Interviewer: The starting design is an antibody Fv against a bacterial ASCH domain-containing protein.

Target: MRVMRIRRPSYDAIMAGQKTLEVRVGYDHIKRYQGGEVIQLETSGASATLRIKAIRTYANFEEMLAVEEWQKIAPDAGDASTALRLIREIYPPEKEALGVYVFEVEPVTD

Starting design: VH: EVQLVESGGGVVQPGRSLRLSCAASGFTYKVYGLHWVRQAPGRGLEWVAVIYIVVGSTHYVDSVKGRFTISRDNSKNTLYLQMNSLRAEDTAVYFCASAHRKRDITEIYWGQGTLVTVSS VL: DIQMTQSPSSLSASVGDRVTITCRASQSVIEHLNWYQQKPGKAPNLLIFAASNLQSGVPSRFSGSGSGTEFTLTISSLQPEDFAAYYCLQYKSYPYTFGQGTRLEIK

Co-folded model of the target and the binder:
């Protein structure tokens, strides 16, 4: 079972059901995930088991936000332009150029 | 049925301005990316500009930066291209194109084109 | 800018032939590449999106393959209505760029 590390606010938003979409860039380890895969989501002091429902790819964050609901990516952003700015603060242009990966996730229930 | 209709083309002298319009109709779902693409007579296609509706960002080919402005009026469902300081090399048929995504399917709709001729 | 180079620039072929058009990118576009068909006096039509996905309503004789820097459009059995110009487009990086085009003539 692969482990995905995430920052605590995003972890909390996923577990609260507010965030269902996790955005990454095309590092080699990101490319290895597959749709349907069950993963361990980890943060400082917490972990959970999730299913990757789907993985969608885009050339850049603008094309991603033209399709995906920004509210499910960054629920506290307030609008799509802010969500874009926040994502680009995490990933500078050379990282965005690796390609954009959207993981649609859900908690695993017994 | 999605329809895109360009207008505003014509013959103008170098250094003048034109404003192209693309009226869009028949949309029952979100339109996420709006593009202008041009084709000089007897030549290939050249991408010119895009506007993304949700984030409002724009991008241009280098040859038109500072001279052309892409914009939209969502209340009229209309895409514009303001073309200033026109040059002979801007002579082309200008197409608007609308990129749509439904699930994992990409659809692109094109207008019929409007001719811009820049000559003295 | 990413340069897209198509080959051949023009091609004559007979009905029933298998036709292959190649597009090379100056740097990787991953799979962010479309193929378009354009008939004289008309707007382009999307044939293939994301390198290999056949657009709805496009005949199954059209196919696309490739990733990274080399892409191929194939028409498995050429028909008279396939007389047209063909263009690839990369949408990986701005500015988006088309290949210079391939003119396909039917004998």
């Amino acid at each position: 079972m692969r482990v995905m590390r995430i920052r605590r606010p995003s972890y909390d938003a996923i577990m609260a059901g507010q965030k269902t979409l996790e955005v990454r860039v095309g590092y080699d380890h990101i490319k290895r995930y597959q749709g349907g895969e069950v993963i361990q989501l980890e943060t400082s002091g917490a972990s959970a088991t999730l299913r990757i429902k789907a993985i969608r790819t885009y050339a850049n964050f603008e094309e991603m936000l033209a399709v995906e609901e920004w509210q499910k990516i960054a629920p506290d952003a307030g609008d799509a332009s802010t969500a874009l700015r926040l994502i680009r603060e995490i990933y500078p242009p050379e990282k965005e150029a690796l390609g954009v990966y959207v993981f649609e996730v859900e908690p695993v229930t017994d | 049925e999605v329809q895109l209709v360009e207008s505003g083309g014509g013959v103008v002298q170098p250094g003048r301005s034109l404003r192209l319009s693309c009226a869009a109709s028949g949309f029952t779902y979100k339109v996420y990316g709006l593009h202008w693409v041009r084709q000089a007579p007897g030549r290939g296609l050249e991408w010119v500009a895009v506007i993304y509706i949700v984030v409002g960002s724009t991008h241009y080919v280098d040859s038109v930066k500072g001279r052309f402005t892409i914009s939209r009026d969502n209340s009229k469902n209309t895409l514009y291209l303001q073309m200033n300081s026109l040059r002979a090399e801007d002579t082309a048929v200008y197409f608007c194109a609308s990129a749509h995504r439904k699930r994992d399917i990409t659809e692109i709709y094109w207008g019929q084109g409007t001719l811009v001729t820049v000559s003295s | 800018d990413i340069q897209m180079t198509q080959s051949p620039s023009s091609l004559s072929a007979s009905v029933g032939d298998r036709v292959t058009i190649t597009c090379r990118a100056s740097q990787s576009v991953i799979e962010h590449l479309n193929w378009y068909q354009q008939k004289p006096g008309k707007a382009p039509n999307l044939l293939i999106f994301a390198a290999s996905n056949l657009q709805s309503g496009v005949p199954s004789r059209f196919s696309g393959s490739g990733s990274g820097t080399e892409f191929t459009l194939t028409i498995s059995s050429l028909q008279p209505e396939d007389f047209a110009a063909y263009y690839c487009l990369q949408y990986k990086s701005y500015p988006y760029t088309f290949g210079q085009g391939t003119r396909l003539e039917i004998k």

How does it sit?

Designer: Residues are numbered sequentially along each chain. The Fv centres on a target helix carrying E62, E63, A66 and V67. Heavy S57, heavy H59 and light Y94 hydrogen-bond to target E62, while heavy Y52 and light Y96 bond to target E63. Heavy V55 rests against target L65, A80 and L84, and heavy R101 and light H32 flank target Y58. Every effect comes from comparing computed models, so neither structures nor outcomes are measured.

Interviewer: The first mutant is heavy S57->N + light K92->F. What do the old residues touch?

Designer: The serine, in CDR-H2, bonds to target E62, and the lysine, in CDR-L3, to the backbone of target A97. The pair is predicted to be deleterious, with no reliable pose. Phenylalanine cannot donate a hydrogen bond, though either swap could be responsible.

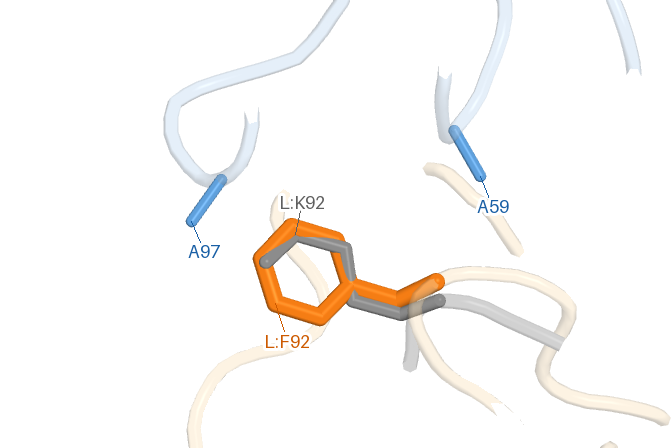
Light K92->F near target A59 and A97, with the old side chain gray, the new one orange and target residues blue. Each close-up shows one of several predicted models, with close polar atoms joined by dashes; some don't hold up in repeat predictions, and the text doesn't count them.

Interviewer: And heavy R101->Y + light K92->H?

Designer: The arginine, in CDR-H3, lies against target Y58 and V67, and the lysine bonds to target A97. This is a poorer predicted binder, and its placement is uncertain. Both swaps trade a flexible cation for a ring, which may fit less easily.

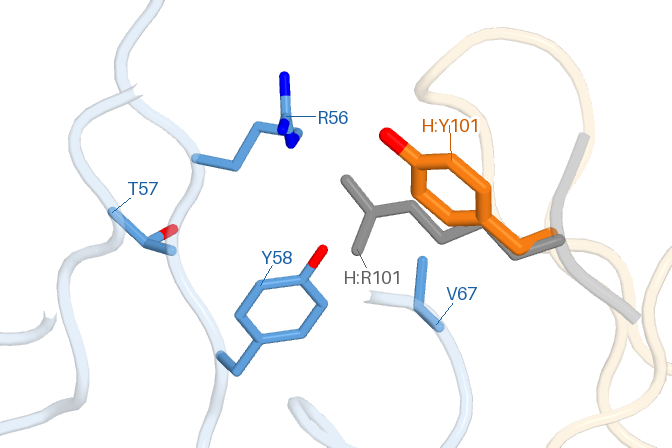
Heavy R101->Y with target R56, T57, Y58 and V67.

Interviewer: What about light K92->W alone?

Designer: It replaces the donor to the target A97 backbone, and is expected to reduce affinity. No dependable pose emerges. Since this swap stands alone, I infer that the site suits a slender, charged donor better than a bulky ring.

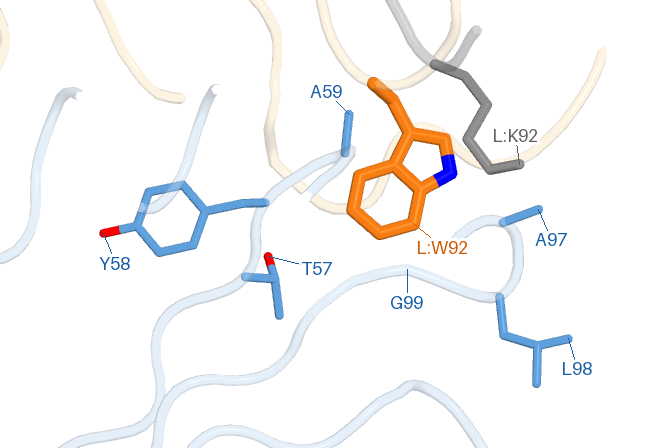
Light K92->W with target T57 to A59 and A97 to G99.

Interviewer: How does heavy S57->D + heavy R101->K fare?

Designer: These alter the hydroxyl bonded to target E62 and the arginine on target Y58 and V67. The mutant is a poorer predicted binder, without a clear binding mode. Aspartate beside a glutamate may cause repulsion, but the lysine's share is unknown.

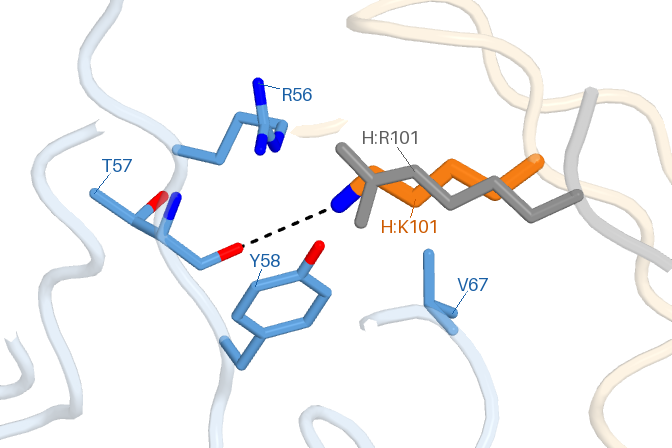
Heavy R101->K beside target R56, T57, Y58 and V67.

Interviewer: Take heavy H100->Q + light I30->L.

Designer: The histidine, in CDR-H3, has no lasting target contact, and the isoleucine, in CDR-L1, grazes target L98 and G99. Together the swaps are expected to enhance affinity greatly, and this becomes the current lead. Glutamine makes no lasting contact either, and leucine only brushes target A97, L98 and G99. Those contacts don't explain the gain; an effect on loop shape is possible.

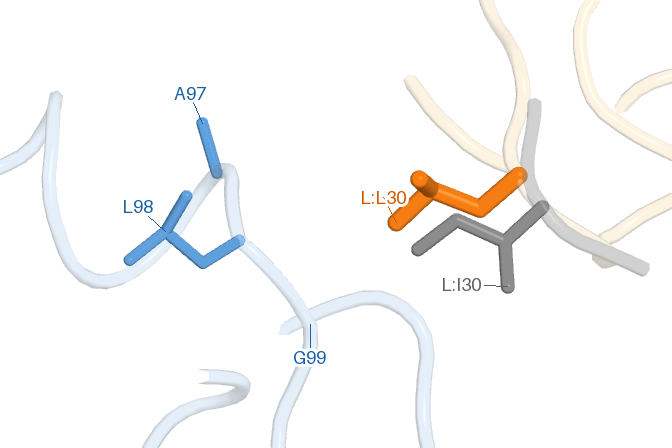
Light I30->L next to target A97, L98 and G99.

Interviewer: On that background, what does heavy R101->L + light K92->W do?

Designer: Here the arginine bonds to the target T57 backbone as well as touching Y58 and V67, and the lysine still bonds to target A97. The pair is predicted to be strongly deleterious, leaving no trustworthy pose. Tryptophan is a suspect, given its result alone, and this says little about leucine.

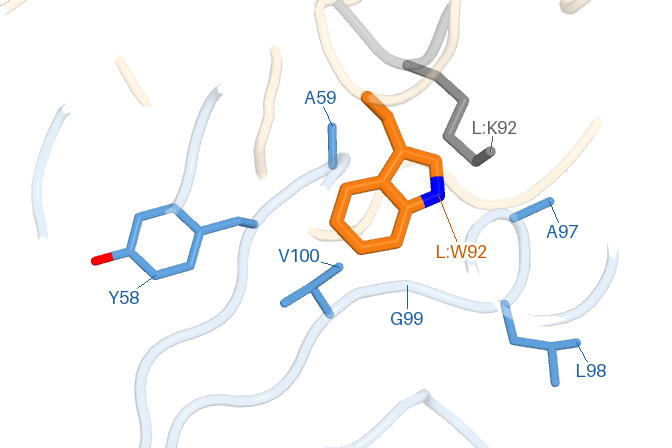
Light K92->W with target Y58, A59 and A97 to V100.

Interviewer: And heavy V55->K + light Y96->I?

Designer: The valine, in CDR-H2, nestles against target L65, A80 and L84, while the tyrosine, in CDR-L3, now only skims target N60. A large drop in affinity is expected, and the pose is unresolved. A charge on that nonpolar patch is plausibly costly, though losing the tyrosine may matter too.

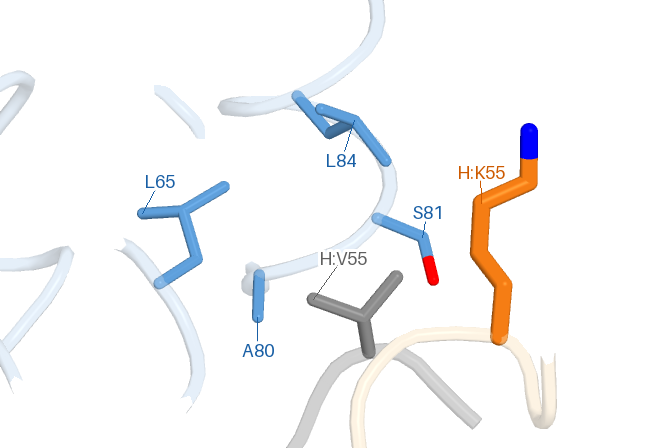
Heavy V55->K at target L65, A80, S81 and L84.

Interviewer: What happens with heavy Y52->K + heavy R101->Y?

Designer: The CDR-H2 tyrosine covers target E62, E63 and A66, and the arginine engages target T57, Y58 and V67. It is a much poorer predicted binder, with no settled placement. Lysine might seem suited to the glutamates, but it gives up the ring's broad surface. The two effects can't be separated.

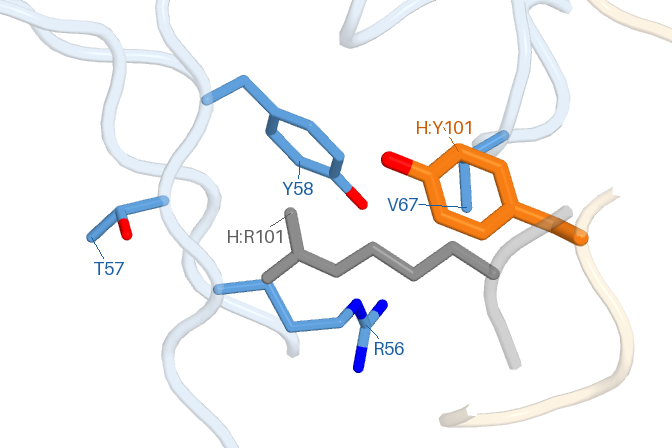
Heavy R101->Y among target R56, T57, Y58 and V67.

Interviewer: How about heavy S57->G + light L30->T?

Designer: The serine bonds to target E62, and the leucine lightly touches target A97 to G99. This combination is predicted to be highly deleterious, and yields no convincing pose. Glycine removes the hydroxyl and may loosen the loop, while threonine offers less nonpolar surface. Either could contribute.

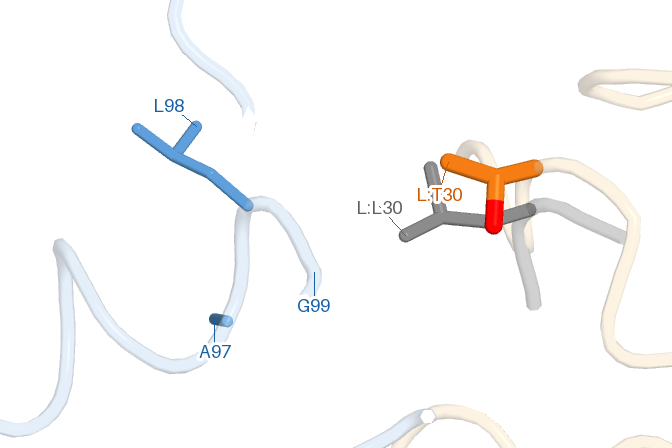
Light L30->T alongside target A97, L98 and G99.

Interviewer: Consider light Y91->V + light Y96->D.

Designer: Both CDR-L3 tyrosines make only glancing contact, light Y91 with target A59 and E63, and light Y96 with target N60. The swaps are expected to reduce affinity sharply, and the model can't place the mutant reliably. The rings may support the neighbouring loops, and aspartate brings negative charge toward an acidic helix.

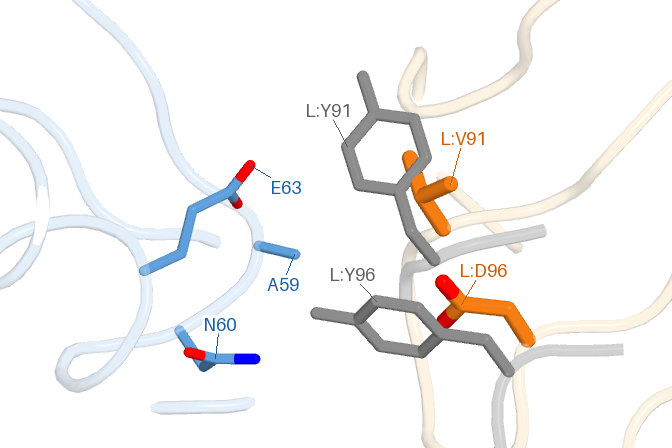
Light Y91->V + light Y96->D near target A59, N60 and E63.

Interviewer: What about heavy R101->L by itself?

Designer: It replaces the arginine that bonds to the target T57 backbone and lies on Y58 and V67. The swap is predicted to be beneficial, giving a new current lead. Leucine packs against target R56 and V67, and light Y96 gains packing on target E63. Meanwhile light H32 leaves target Y58, and light Y94 loses its bond to target E62. Compact nonpolar packing apparently can serve here, perhaps helped by removing a cation near target R56. That also points to light W92 as the problem in the earlier pairing.

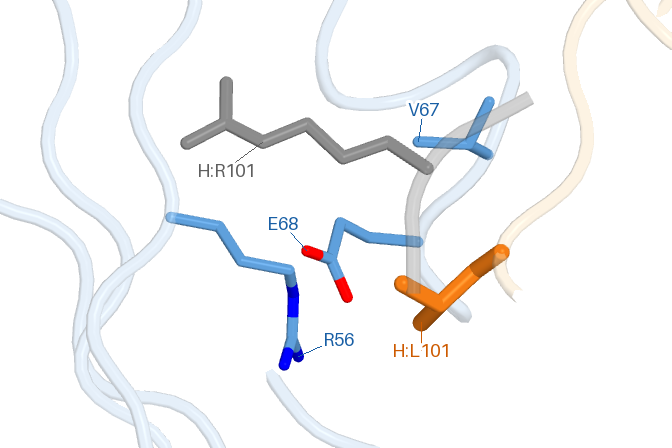
Heavy R101->L with target R56, V67 and E68, the old binder laid onto the new pose.

Interviewer: And heavy D104->H + light Y96->L?

Designer: In the current lead, the CDR-H3 aspartate touches target A54, and the tyrosine both packs against and bonds to target E63. The result is a far poorer predicted binder whose pose is uncertain. Leucine cannot keep that hydrogen bond, although the bulkier histidine could also be at fault.

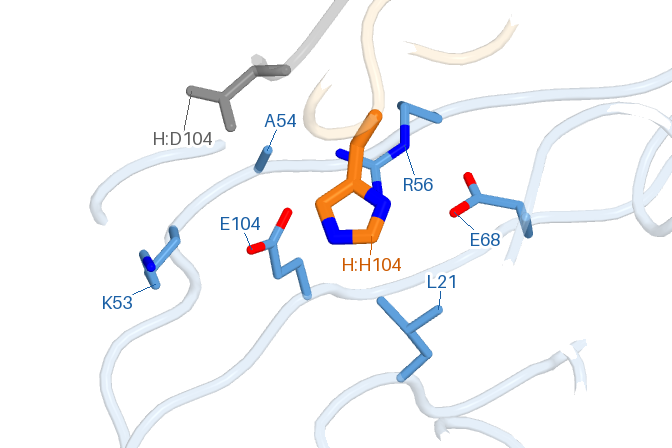
Heavy D104->H with target L21, K53, A54, R56, E68 and E104, the mutant laid onto the earlier design's pose.

Interviewer: What comes of heavy V55->L + light H32->F?

Designer: The valine contacts target L65 and L84, and the histidine, in CDR-L1, contacts target A59. The pair is expected to enhance affinity and is carried forward as the current lead. Leucine meets target E62, A80 and L84, while phenylalanine spreads across target T57, Y58 and A59. Light E31 gains a bond to target T57, and heavy Y32 and H59 gain packing on target V67 and E62, respectively. Some packing is lost at heavy V54, heavy L101 and light Y91. Larger nonpolar side chains probably fill these sites better, but neither can take sole credit.

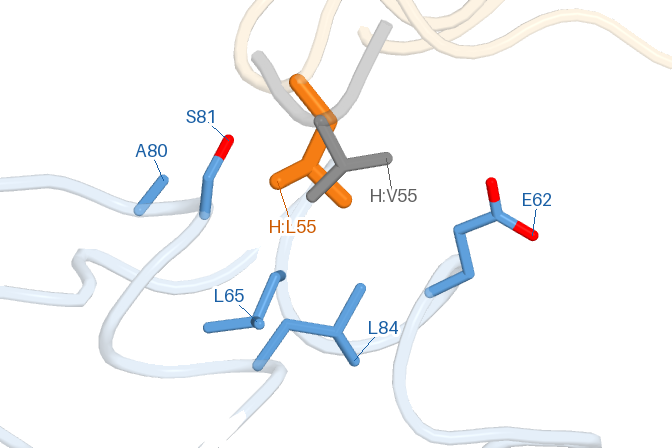
Heavy V55->L with target E62, L65, A80, S81 and L84.

Interviewer: How does light L30->Q + light Y96->N compare?

Designer: The leucine skims target A97 to G99, and the tyrosine bonds to target E63. This mutant is predicted to be deleterious. Glutamine bonds to the target L98 backbone and light Y91 picks up packing on target E63, but asparagine makes no stable target contact. It is probably too short to stand in for tyrosine, though glutamine may carry its own cost.

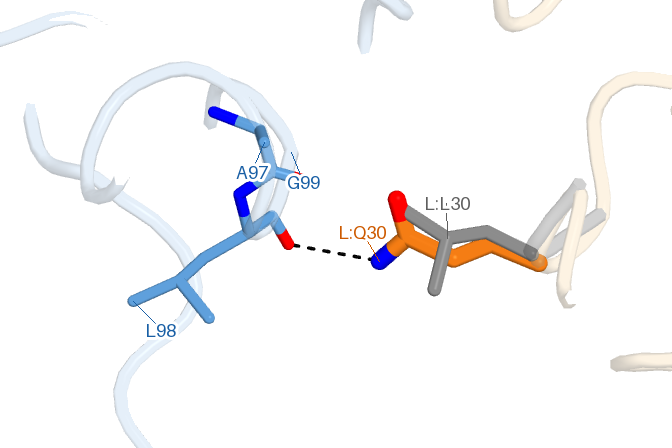
Light L30->Q beside target A97, L98 and G99.

Interviewer: And light F32->K?

Designer: The ring lies across target T57, Y58 and A59. Replacing it is expected to reduce affinity substantially. Yet lysine bonds to both the backbone and side chain of target T57, and still touches Y58 and A59. I infer that these bonds don't repay the loss of a flat aromatic surface and the cost of partly burying a charge.

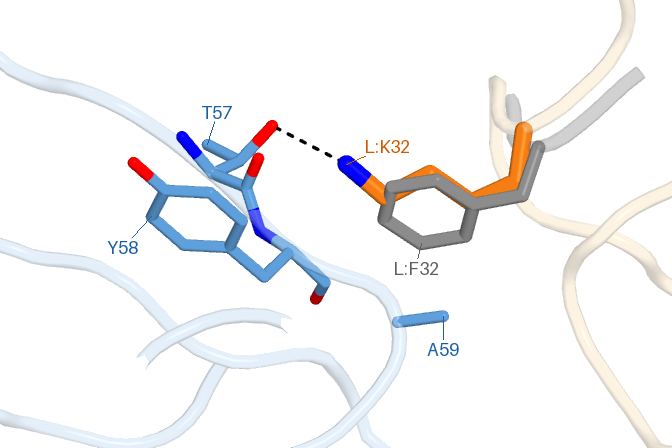
Light F32->K against target T57, Y58 and A59.

Interviewer: What about heavy L101->R + heavy D104->N?

Designer: The leucine rests on target V67, and the aspartate just brushes target R56. This is a better predicted binder, so it takes over as the current lead. Arginine regains its bond to the target T57 backbone and its packing on Y58, keeping V67. Asparagine bonds to the target I55 backbone and packs against R56, although heavy R103 now sits near that like charge. The amide can donate a hydrogen bond where aspartate cannot, which may help. Since leucine is favored earlier, the preference at heavy 101 may depend on its surroundings.

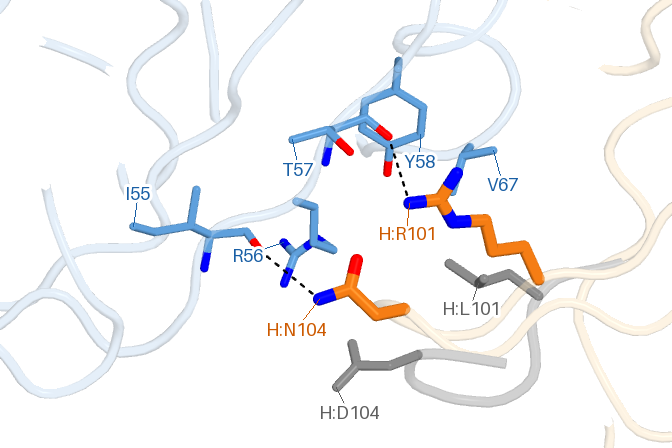
Heavy L101->R + heavy D104->N with target I55, R56, T57, Y58 and V67.

Interviewer: Which design comes out best overall?

Designer: That last mutant, a far better predicted binder than the start, with a confidently modelled interface. It carries heavy V55->L + heavy H100->Q + heavy D104->N + light I30->L + light H32->F, with heavy R101 restored.

Final design: VH: EVQLVESGGGVVQPGRSLRLSCAASGFTYKVYGLHWVRQAPGRGLEWVAVIYIVLGSTHYVDSVKGRFTISRDNSKNTLYLQMNSLRAEDTAVYFCASAQRKRNITEIYWGQGTLVTVSS VL: DIQMTQSPSSLSASVGDRVTITCRASQSVLEFLNWYQQKPGKAPNLLIFAASNLQSGVPSRFSGSGSGTEFTLTISSLQPEDFAAYYCLQYKSYPYTFGQGTRLEIK

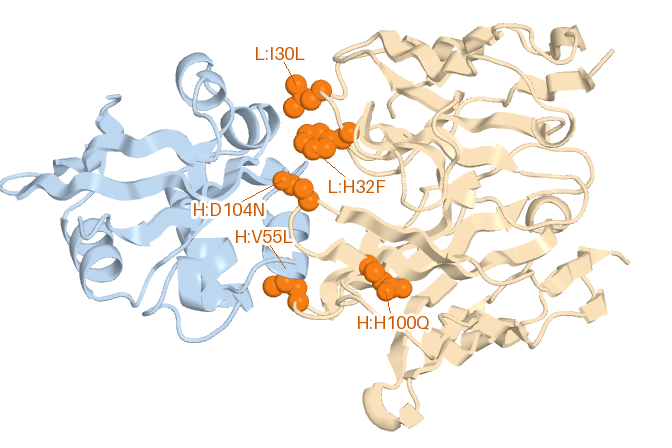
The final complex, with the target pale blue, the binder pale orange and side chains that differ from the start as orange spheres.

Interviewer: So what does this target want from a binder?

Designer: On the target helix, the predictions favor hydrogen-bond donors for E62, supplied by heavy S57 and H59, and aromatic cover for A66 and V67 from heavy Y32 and Y52. They favor nonpolar side chains at heavy 55, near target A80, and at light 30, near target L98, with glutamine at heavy 100 as that leucine's companion swap.

Along the target strand, they favor phenylalanine at light 32 over T57 to A59, and backbone bonds from heavy R101 and N104, though leucine can also serve at heavy 101. Heavy R103 forms a salt bridge with target E104, and light K92 bonds to the target A97 backbone.

The clearest things to avoid are tryptophan at light 92 and lysine at light 32. Every mutant that replaces heavy S57 or light Y96 is also a poorer predicted binder, though always with a second swap present. An added hydrogen bond alone is no promise of higher predicted affinity.